# Designing a minibinder against an actinomycete sigma subunit

How does a small protein hold on to a helical surface crowded with arginines? Their side chains are long, flexible and well hydrated, so a partner has to repay the cost of pinning them down and displacing their water. That is the problem posed by this site on RNA polymerase subunit sigma from Actinomycetes.

Target sequence: MRAGDPAAFTALYELHYDDVLRYARRRVDEQAARDVAAETFLVVWRRPGQVPGAEPLPWLYAVARKTLGNVLRARAREAALRVRVRTATVAGVPTVRADHADAVVQNAQVAEALRCLSTRDQEVLQLVAWEDLDLAAAAQVVGCSAATFAVRLHRARRRLGRLLDAPPPKPGSAFPLLETEAR

Starting binder sequence: EESLYEELLELLKELKEDIEENKDDSEEDIKAYKKAKKKLEKGGENEELLEDAMSLVYKLIFGDDDEDDED

The two are predicted to dock like this:
Amino acid sequence: MRAGDPAAFTALYELHYDDVLRYARRRVDEQAARDVAAETFLVVWRRPGQVPGAEPLPWLYAVARKTLGNVLRARAREAALRVRVRTATVAGVPTVRADHADAVVQNAQVAEALRCLSTRDQEVLQLVAWEDLDLAAAAQVVGCSAATFAVRLHRARRRLGRLLDAPPPKPGSAFPLLETEAR
Amino acid sequence: EESLYEELLELLKELKEDIEENKDDSEEDIKAYKKAKKKLEKGGENEELLEDAMSLVYKLIFGDDDEDDED
Repeated sequence: MRAGDPAAFTALYELHYDDVLRYARRRVDEQAARDVAAETFLVVWRRPGQVPGAEPLPWLYAVARKTLGNVLRARAREAALRVRVRTATVAGVPTVRADHADAVVQNAQVAEALRCLSTRDQEVLQLVAWEDLDLAAAAQVVGCSAATFAVRLHRARRRLGRLLDAPPPKPGSAFPLLETEAR
Repeated sequence: EESLYEELLELLKELKEDIEENKDDSEEDIKAYKKAKKKLEKGGENEELLEDAMSLVYKLIFGDDDEDDED
């Protein structure tokens, strides 16, 4: 995108704001998602020369991903300072994401298996399943090569599959979905 | 095939990092990784050895019990 071209900015905003907002809404609450989307397009405004001429959406998702990480870290620091616990243990504002909470309740085994995966595994699965990105685009979002993303994706799928094929764990078993350990 | 060697090297680099990050896979996957790496280093230009290395790398990525292989 050309520097100092408000029409180009407006066109990009109108084309992709909803995509970026939806990306954020799938990962955080509504207010934070709006902040992520707004911040993403502030980056576009400040650095229009960095926007790819063709297929800007994966680049926009990459910026949103960085912004989302900043938002989540800021919230974790704020929650720690308030002696705040996760809502899986206490009813509170960060407890329930409307869409994610419903999915978790309806698919407890899958949701528990997914939570046992590394944050990286969870992200690569989400980019493909939710954003419907091909390998090249998803790799651009995370900042790795397409080959690297393919390895991560397929091995993440293998790890998820093994967790889903394992006998259902009882609480306190060796399976990482121990209700008394990590969440 | 001229870039197959380079692609397999890149895949092995990521597999090493992935295996190290996910300790649950460590021992068996480390042995398979070393075997694949050895095959690739021997093979270089040899098409048969490159195909062997590729097979081992793909097994590390996809697993060897992929039942959907029945097409």

Every structure here is modelled, and whether a swap helps, harms or preserves binding is decided by computation, without measurement. The binder has 71 residues, so any higher residue number belongs to the target.

At the start, the binder's first helix runs from target Ser145 past Val151 to Arg120, Arg155 and Arg159. The following loop and second helix add acidic groups, and the third helix meets target Val151, His154, Arg155 and Arg158. Each mutant is made from, and compared with, the best design so far, called the template.

## 1. L11A and I19T

Against the target, the form with L11A and I19T is predicted to perform worse than the template. In the binder's first helix, Leu11 rests on target Ala147, while Ile19 only grazes Arg155. The mutant cannot be placed reliably. Both swaps remove hydrophobic bulk, which could cost interface packing or internal support, but their effects cannot be separated.

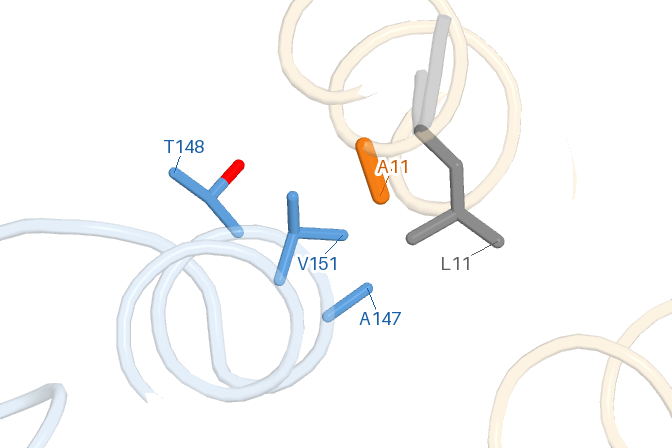
L11A beside target Ala147, Thr148 and Val151, with the old side chain gray, the new one orange and the target's residues blue. Each close-up shows one of several predicted models, with close polar atoms joined by dashes; the text follows the consensus of the predictions, so the two can differ.

## 2. D25W

The binder with D25W is expected to underperform the template. Its loop residue Asp25 forms salt bridges with target Arg155, Arg159 and Arg162. Tryptophan puts a large neutral ring in place of that carboxylate, and no dependable binding mode emerges. Lost charge pairing, added bulk or an altered loop could each be responsible.

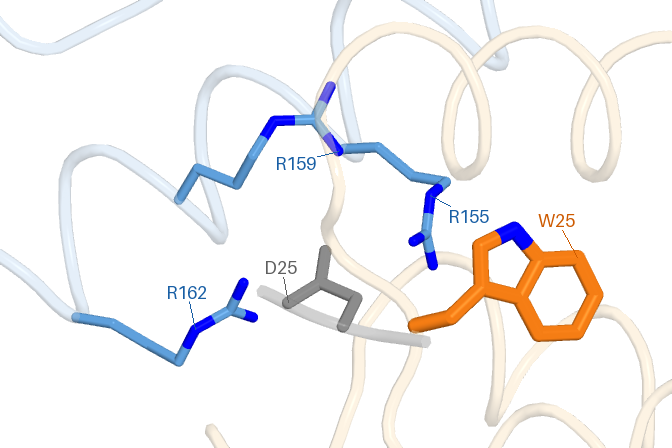
D25W laid onto the earlier design's pose, with target Arg155, Arg159 and Arg162.

## 3. D18Q

The D18Q mutant is modelled as a worse binder than the template. From the first helix, Asp18 pairs with target Arg120, Arg155 and Arg159, though it also lies near the like-charged Asp121. Glutamine would relieve that repulsion but surrender the salt bridges. Its contacts remain uncertain, but the trade appears to be a poor one.

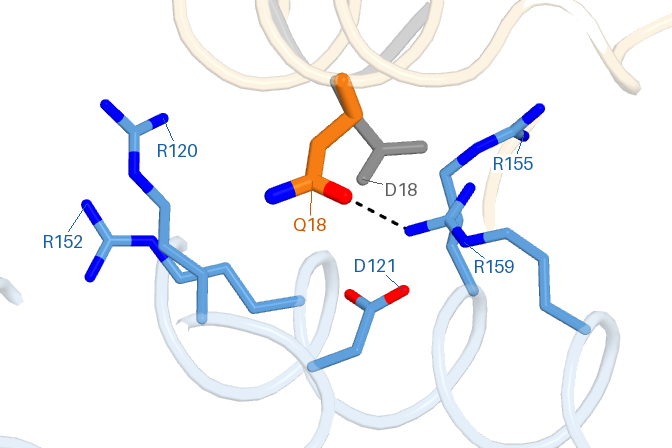
D18Q among target Arg120, Asp121, Arg155 and Arg159.

## 4. D18E

When D18E is applied, contact with the target should weaken. Glutamate retains the charge that Asp18 offers the arginines, yet the mutant finds no convincing placement. The extra methylene may push the carboxylate out of register. Glutamine is similarly long, so both results suggest that reach matters here.

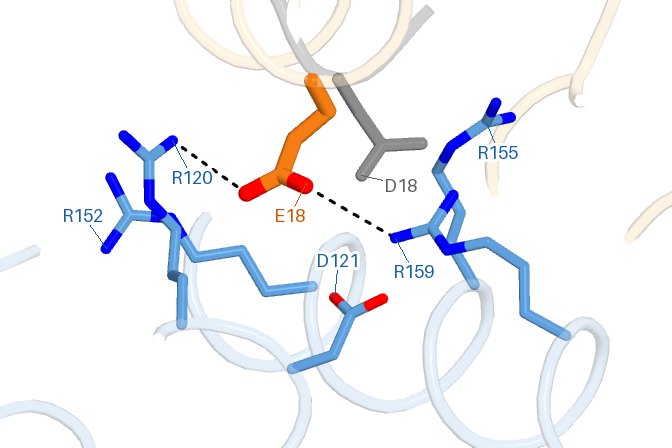
D18E among target Arg120, Asp121, Arg155 and Arg159.

## 5. I19M

Against the target, the I19M form is predicted to perform better than the template, and it becomes the new template. Like isoleucine, Met19 merely brushes target Arg155, so its own contact does not explain the gain.

Elsewhere, binder Glu10 gains a hydrogen bond to Thr148, and binder Asp24 settles against Arg159 and pairs with Arg162. The salt bridges from Asp25 to Arg162 and from Asp29 to Arg155 disappear. Perhaps the flexible, unbranched methionine lets the helix and loop seat differently.

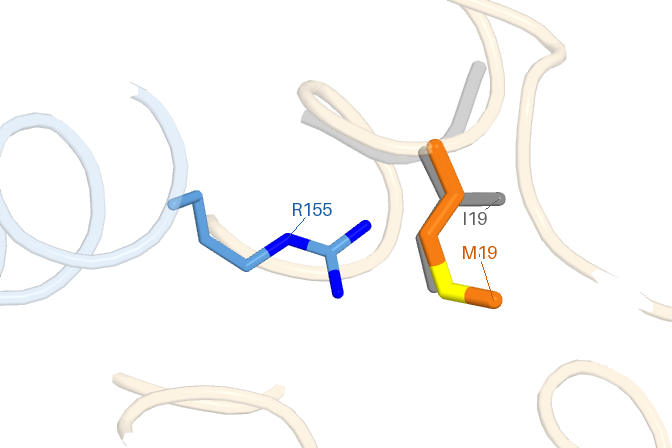
I19M beside target Arg155.

## 6. F62N

The binder with F62N is expected to underperform the template. Phe62, in the third helix, lies against target His154. Asparagine hydrogen-bonds to that histidine instead, while binder Asp24 loses its packing against Arg159. A hydrogen bond that competes with water is probably poor compensation for a broad aromatic surface.

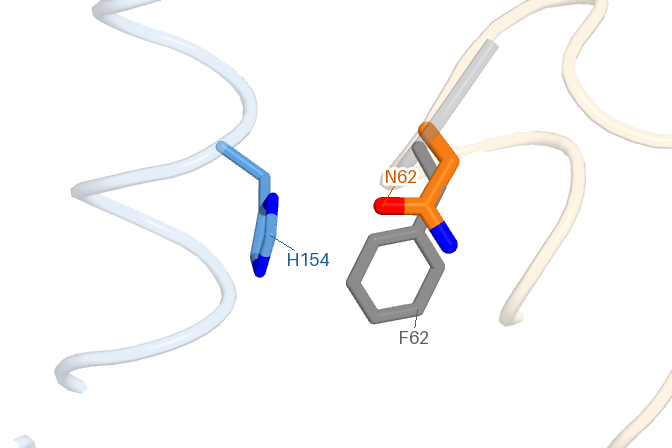
F62N beside target His154.

## 7. N22D and F62L

The mutant with N22D and F62L is modelled as a far worse binder than the template. Binder Asn22 leans on target Arg159, and Phe62 on His154, but the new side chains cannot be located with confidence. An acid near arginine looks attractive, although target Asp121 is also nearby, and leucine gives up the aromatic ring. Either swap, or both, could be at fault.

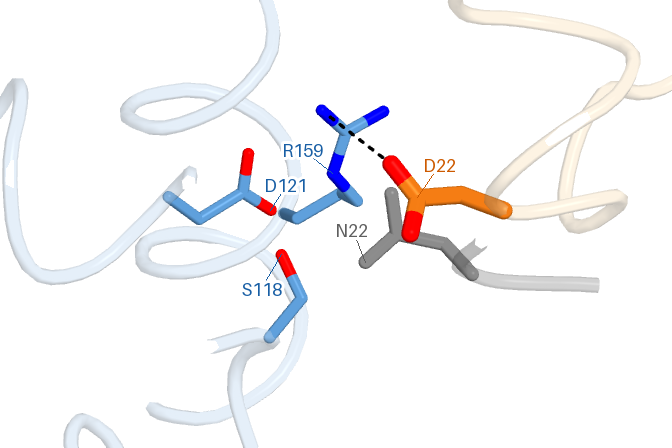
N22D with target Ser118, Asp121 and Arg159.

## 8. D29Y

With D29Y applied, predicted binding weakens sharply. In the template, Asp29 of the second helix makes only glancing contact with target Arg158, and the mutant has no trustworthy pose. So slight a contact does not explain so large a loss. The acid may contribute longer-range attraction, or tyrosine may be too large for the space.

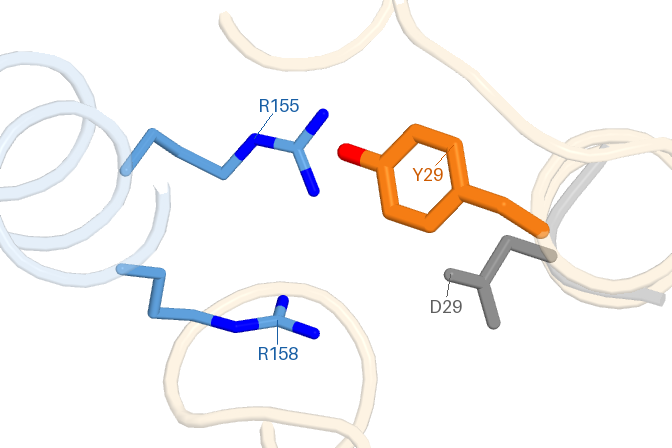
D29Y laid onto the earlier design's pose, with target Arg155 and Arg158.

## 9. N22A

Against the target, the N22A form is predicted to perform far worse than the template. This time position 22 changes alone. Alanine removes the amide from a side chain that lies against target Arg159, and the complex is no longer well defined. Since alanine generally suits helices, the missing amide is a likelier cause than a weakened helix.

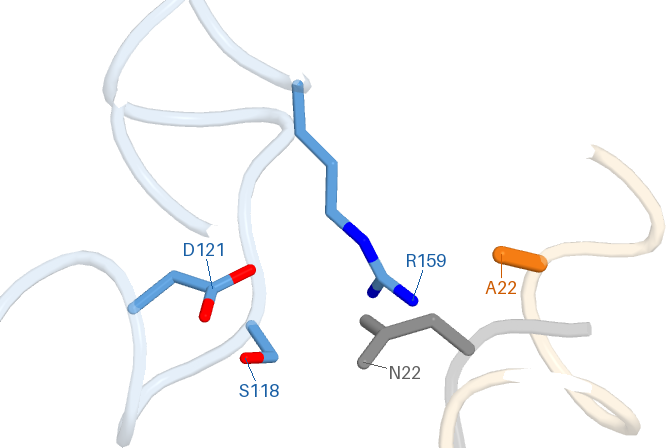
N22A with target Ser118, Asp121 and Arg159.

## 10. N22S

The binder with N22S is expected to fall short of the template. Serine scarcely reaches target Arg159, where asparagine sits snugly. Binder Asp29 gains a salt bridge to Arg158, but packing is lost between Leu11 and Val151, Glu14 and Arg152, and Asp24 and Arg159. Serine is polar but apparently too short for the job.

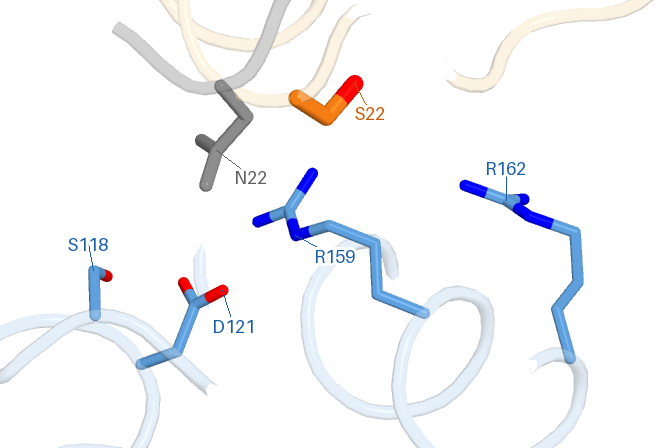
N22S with target Ser118, Asp121, Arg159 and Arg162.

## 11. E21N

The E21N mutant is computed to be about as good a binder as the template, and the swap is not kept. Glu21, on the first helix, forms a salt bridge with target Arg120, which asparagine only skims. Binder Leu11 also slips off Val151. This particular charge pair seems dispensable, perhaps because water solvates its partners nearly as well.

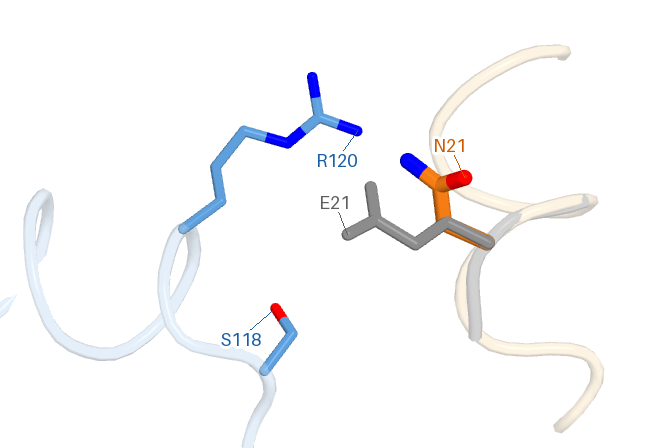
E21N beside target Ser118 and Arg120.

## 12. N22Q

When N22Q is applied, contact with the target should weaken. Glutamine still rests on target Arg159, but the binder shifts. Its Asp24 gains a backbone hydrogen bond with Arg155, Glu28 pairs with Arg158, and Asp29 hydrogen-bonds to His154. Asp18 escapes the nearby charge of Asp121, yet the salt bridges from Glu14 to Arg120 and from Asp25 to Arg155 break. The longer amide seems to fit only by forcing a less favorable arrangement.

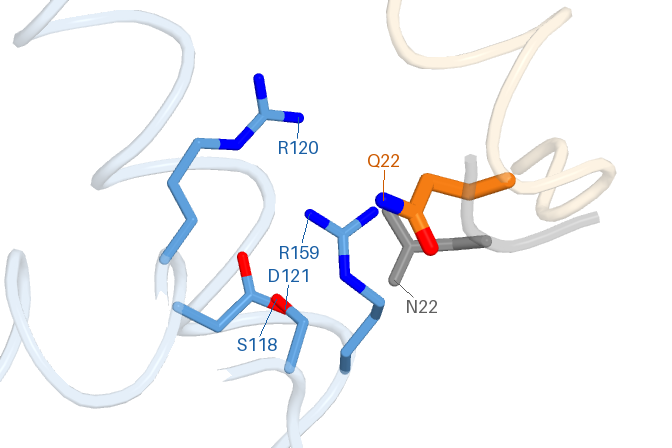
N22Q with target Ser118, Arg120, Asp121 and Arg159.

## 13. D24G and I61V

Against the target, the form with D24G and I61V is predicted to perform far worse than the template. Binder Asp24 lies along target Arg159 and pairs with Arg162, while Ile61 covers Val151 and His154. No reliable complex results. Glycine removes a charge and may loosen the loop, and valine trims a hydrophobic side chain, so neither can be singled out.

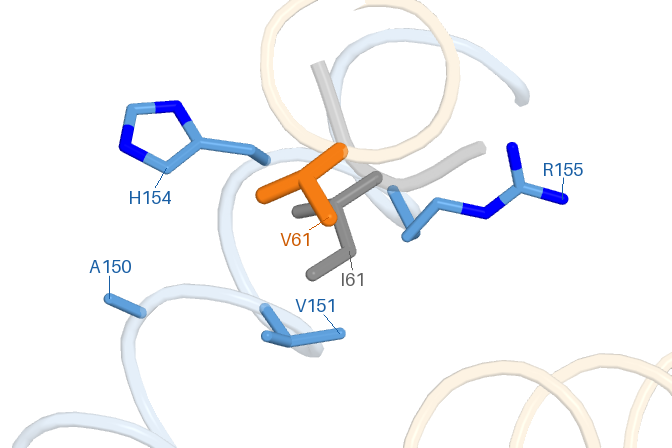
I61V with target Ala150, Val151, His154 and Arg155.

## 14. L15R

The binder with L15R is expected to underperform the template by a wide margin. Leu15, on the first helix, nestles against target Val151 and Arg155. The mutant's position is unresolved, but arginine would presumably bring a hard-to-bury charge up to the valine while repelling the target's own arginines.

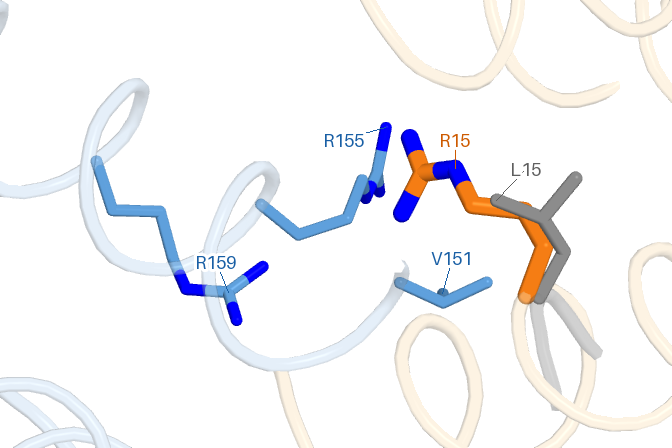
L15R laid onto the earlier design's pose, with target Val151, Arg155 and Arg159.

## 15. E14A

The E14A mutant is modelled as a better binder than the template, and the swap is carried forward with I19M. Binder Glu14 forms salt bridges with target Arg120 and Arg152. Alanine gives these up, along with packing against Arg152, but still sits on Thr148 and Val151.

Binder Glu17 now pairs with Arg152, Glu21 lies against Arg120, and Glu10 trades its hydrogen bond to Thr148 for packing against Ala147. Leu11 loses its packing with Val151, as does Asp24 with Arg159. A small, helix-favoring residue plausibly fits this patch better, with a neighboring acid taking over some of the charge pairing.

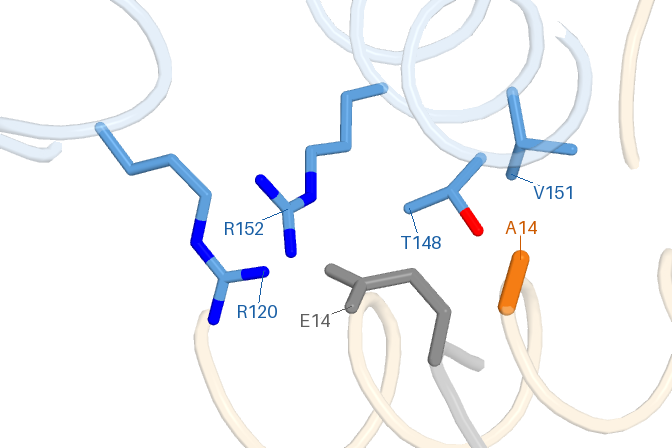
E14A with target Arg120, Thr148, Val151 and Arg152.

## 16. L60W

With L60W applied, predicted binding weakens greatly. Leu60, in the third helix, makes backbone hydrogen bonds to target Arg155 and Arg158, whereas Trp60 only grazes Arg155. The binder gains contacts from Asp24 to Arg159, Asp29 to Arg158 and Ile61 to His154. However, Glu17 loses its salt bridge to Arg152, Glu21 its packing against Arg120, and Phe62 its packing against His154. The bulky indole probably displaces the backbone, which would explain how a side-chain swap breaks main-chain bonds.

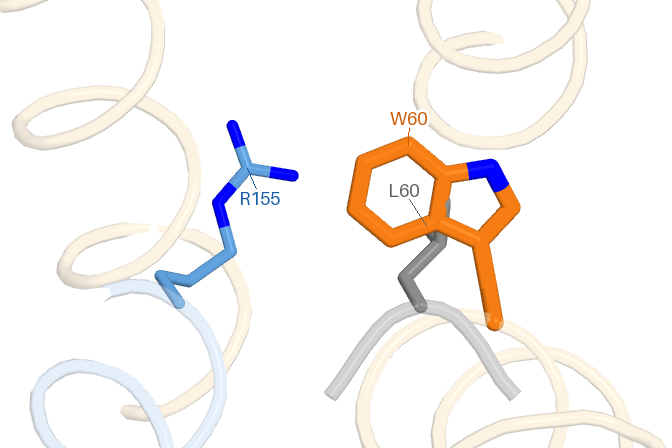
L60W beside target Arg155, with the old binder laid onto the new pose.

## 17. E7K and E21Y

Against the target, the form with E7K and E21Y is predicted to perform better than the template, and both swaps are kept. Binder position 7 has no persistent target contact before or after. Tyr21 gives up the salt bridge to target Arg120 but stays against it, as suits an aromatic ring beside a guanidinium group.

Binder Asp24 replaces Asp25 as a partner for Arg155, and Asp29 gains salt bridges to Arg155 and Arg158. Tyrosine is the more visible candidate, but Lys7 could act through the helix, and neither swap is tested alone.

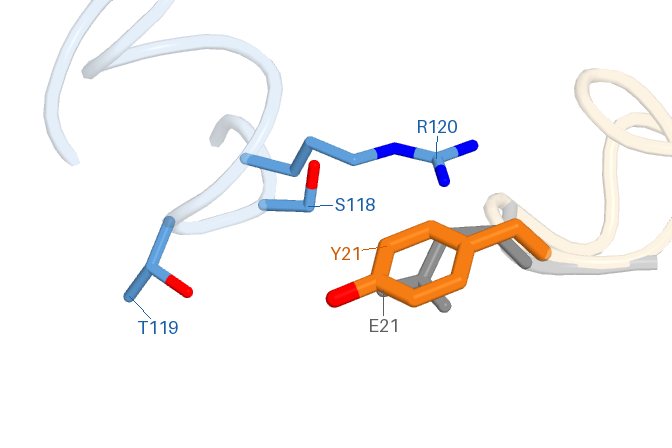
E21Y with target Ser118, Thr119 and Arg120.

## What this target wants from a binder

The best design carries E7K, E14A, I19M and E21Y. It is predicted to bind far better than the starting design, with a confidently modelled interface.

Final binder sequence: EESLYEKLLELLKALKEDMEYNKDDSEEDIKAYKKAKKKLEKGGENEELLEDAMSLVYKLIFGDDDEDDED

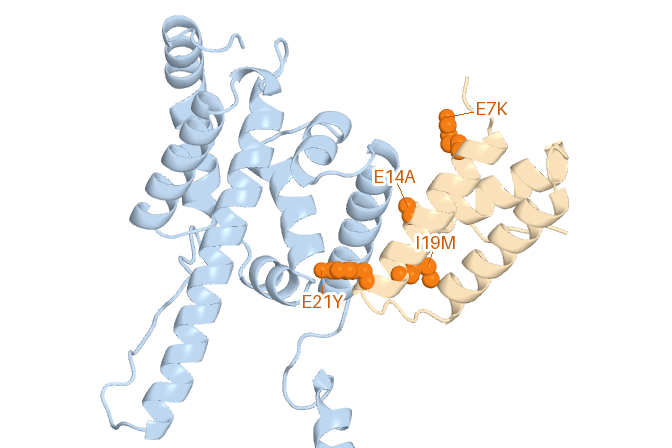
The whole final complex, with the target pale blue, the binder pale orange and the side chains that differ from the start as orange spheres.

The predictions favor a nonpolar patch flanked by well-placed acids. In that patch, the binder's small Ala14 and aliphatic Leu15 and Ile61 gather around target Val151, and aromatic Phe62 lies on His154. Leucine at 60 allows backbone hydrogen bonds to Arg155 and Arg158.

Among the binder's acids, the short Asp18 pairs with target Arg155 and Arg159, Asp24 with those and Arg162, Asp29 with Arg155 and Arg158, and Glu17 with Arg120 and Arg152. Glu10 hydrogen-bonds to Ser145. At position 22 the models prefer asparagine, which rests on Arg159 and hydrogen-bonds to Ser118 in the final complex. Not every salt bridge is worth keeping: position 14 does better with alanine, and position 21 accepts asparagine or, alongside E7K, tyrosine.

The predictions argue against a positive charge at 15, longer side chains at 18, shorter or longer ones at 22, large aromatic rings at 25, 29 or 60, and a small polar residue in place of the ring at 62.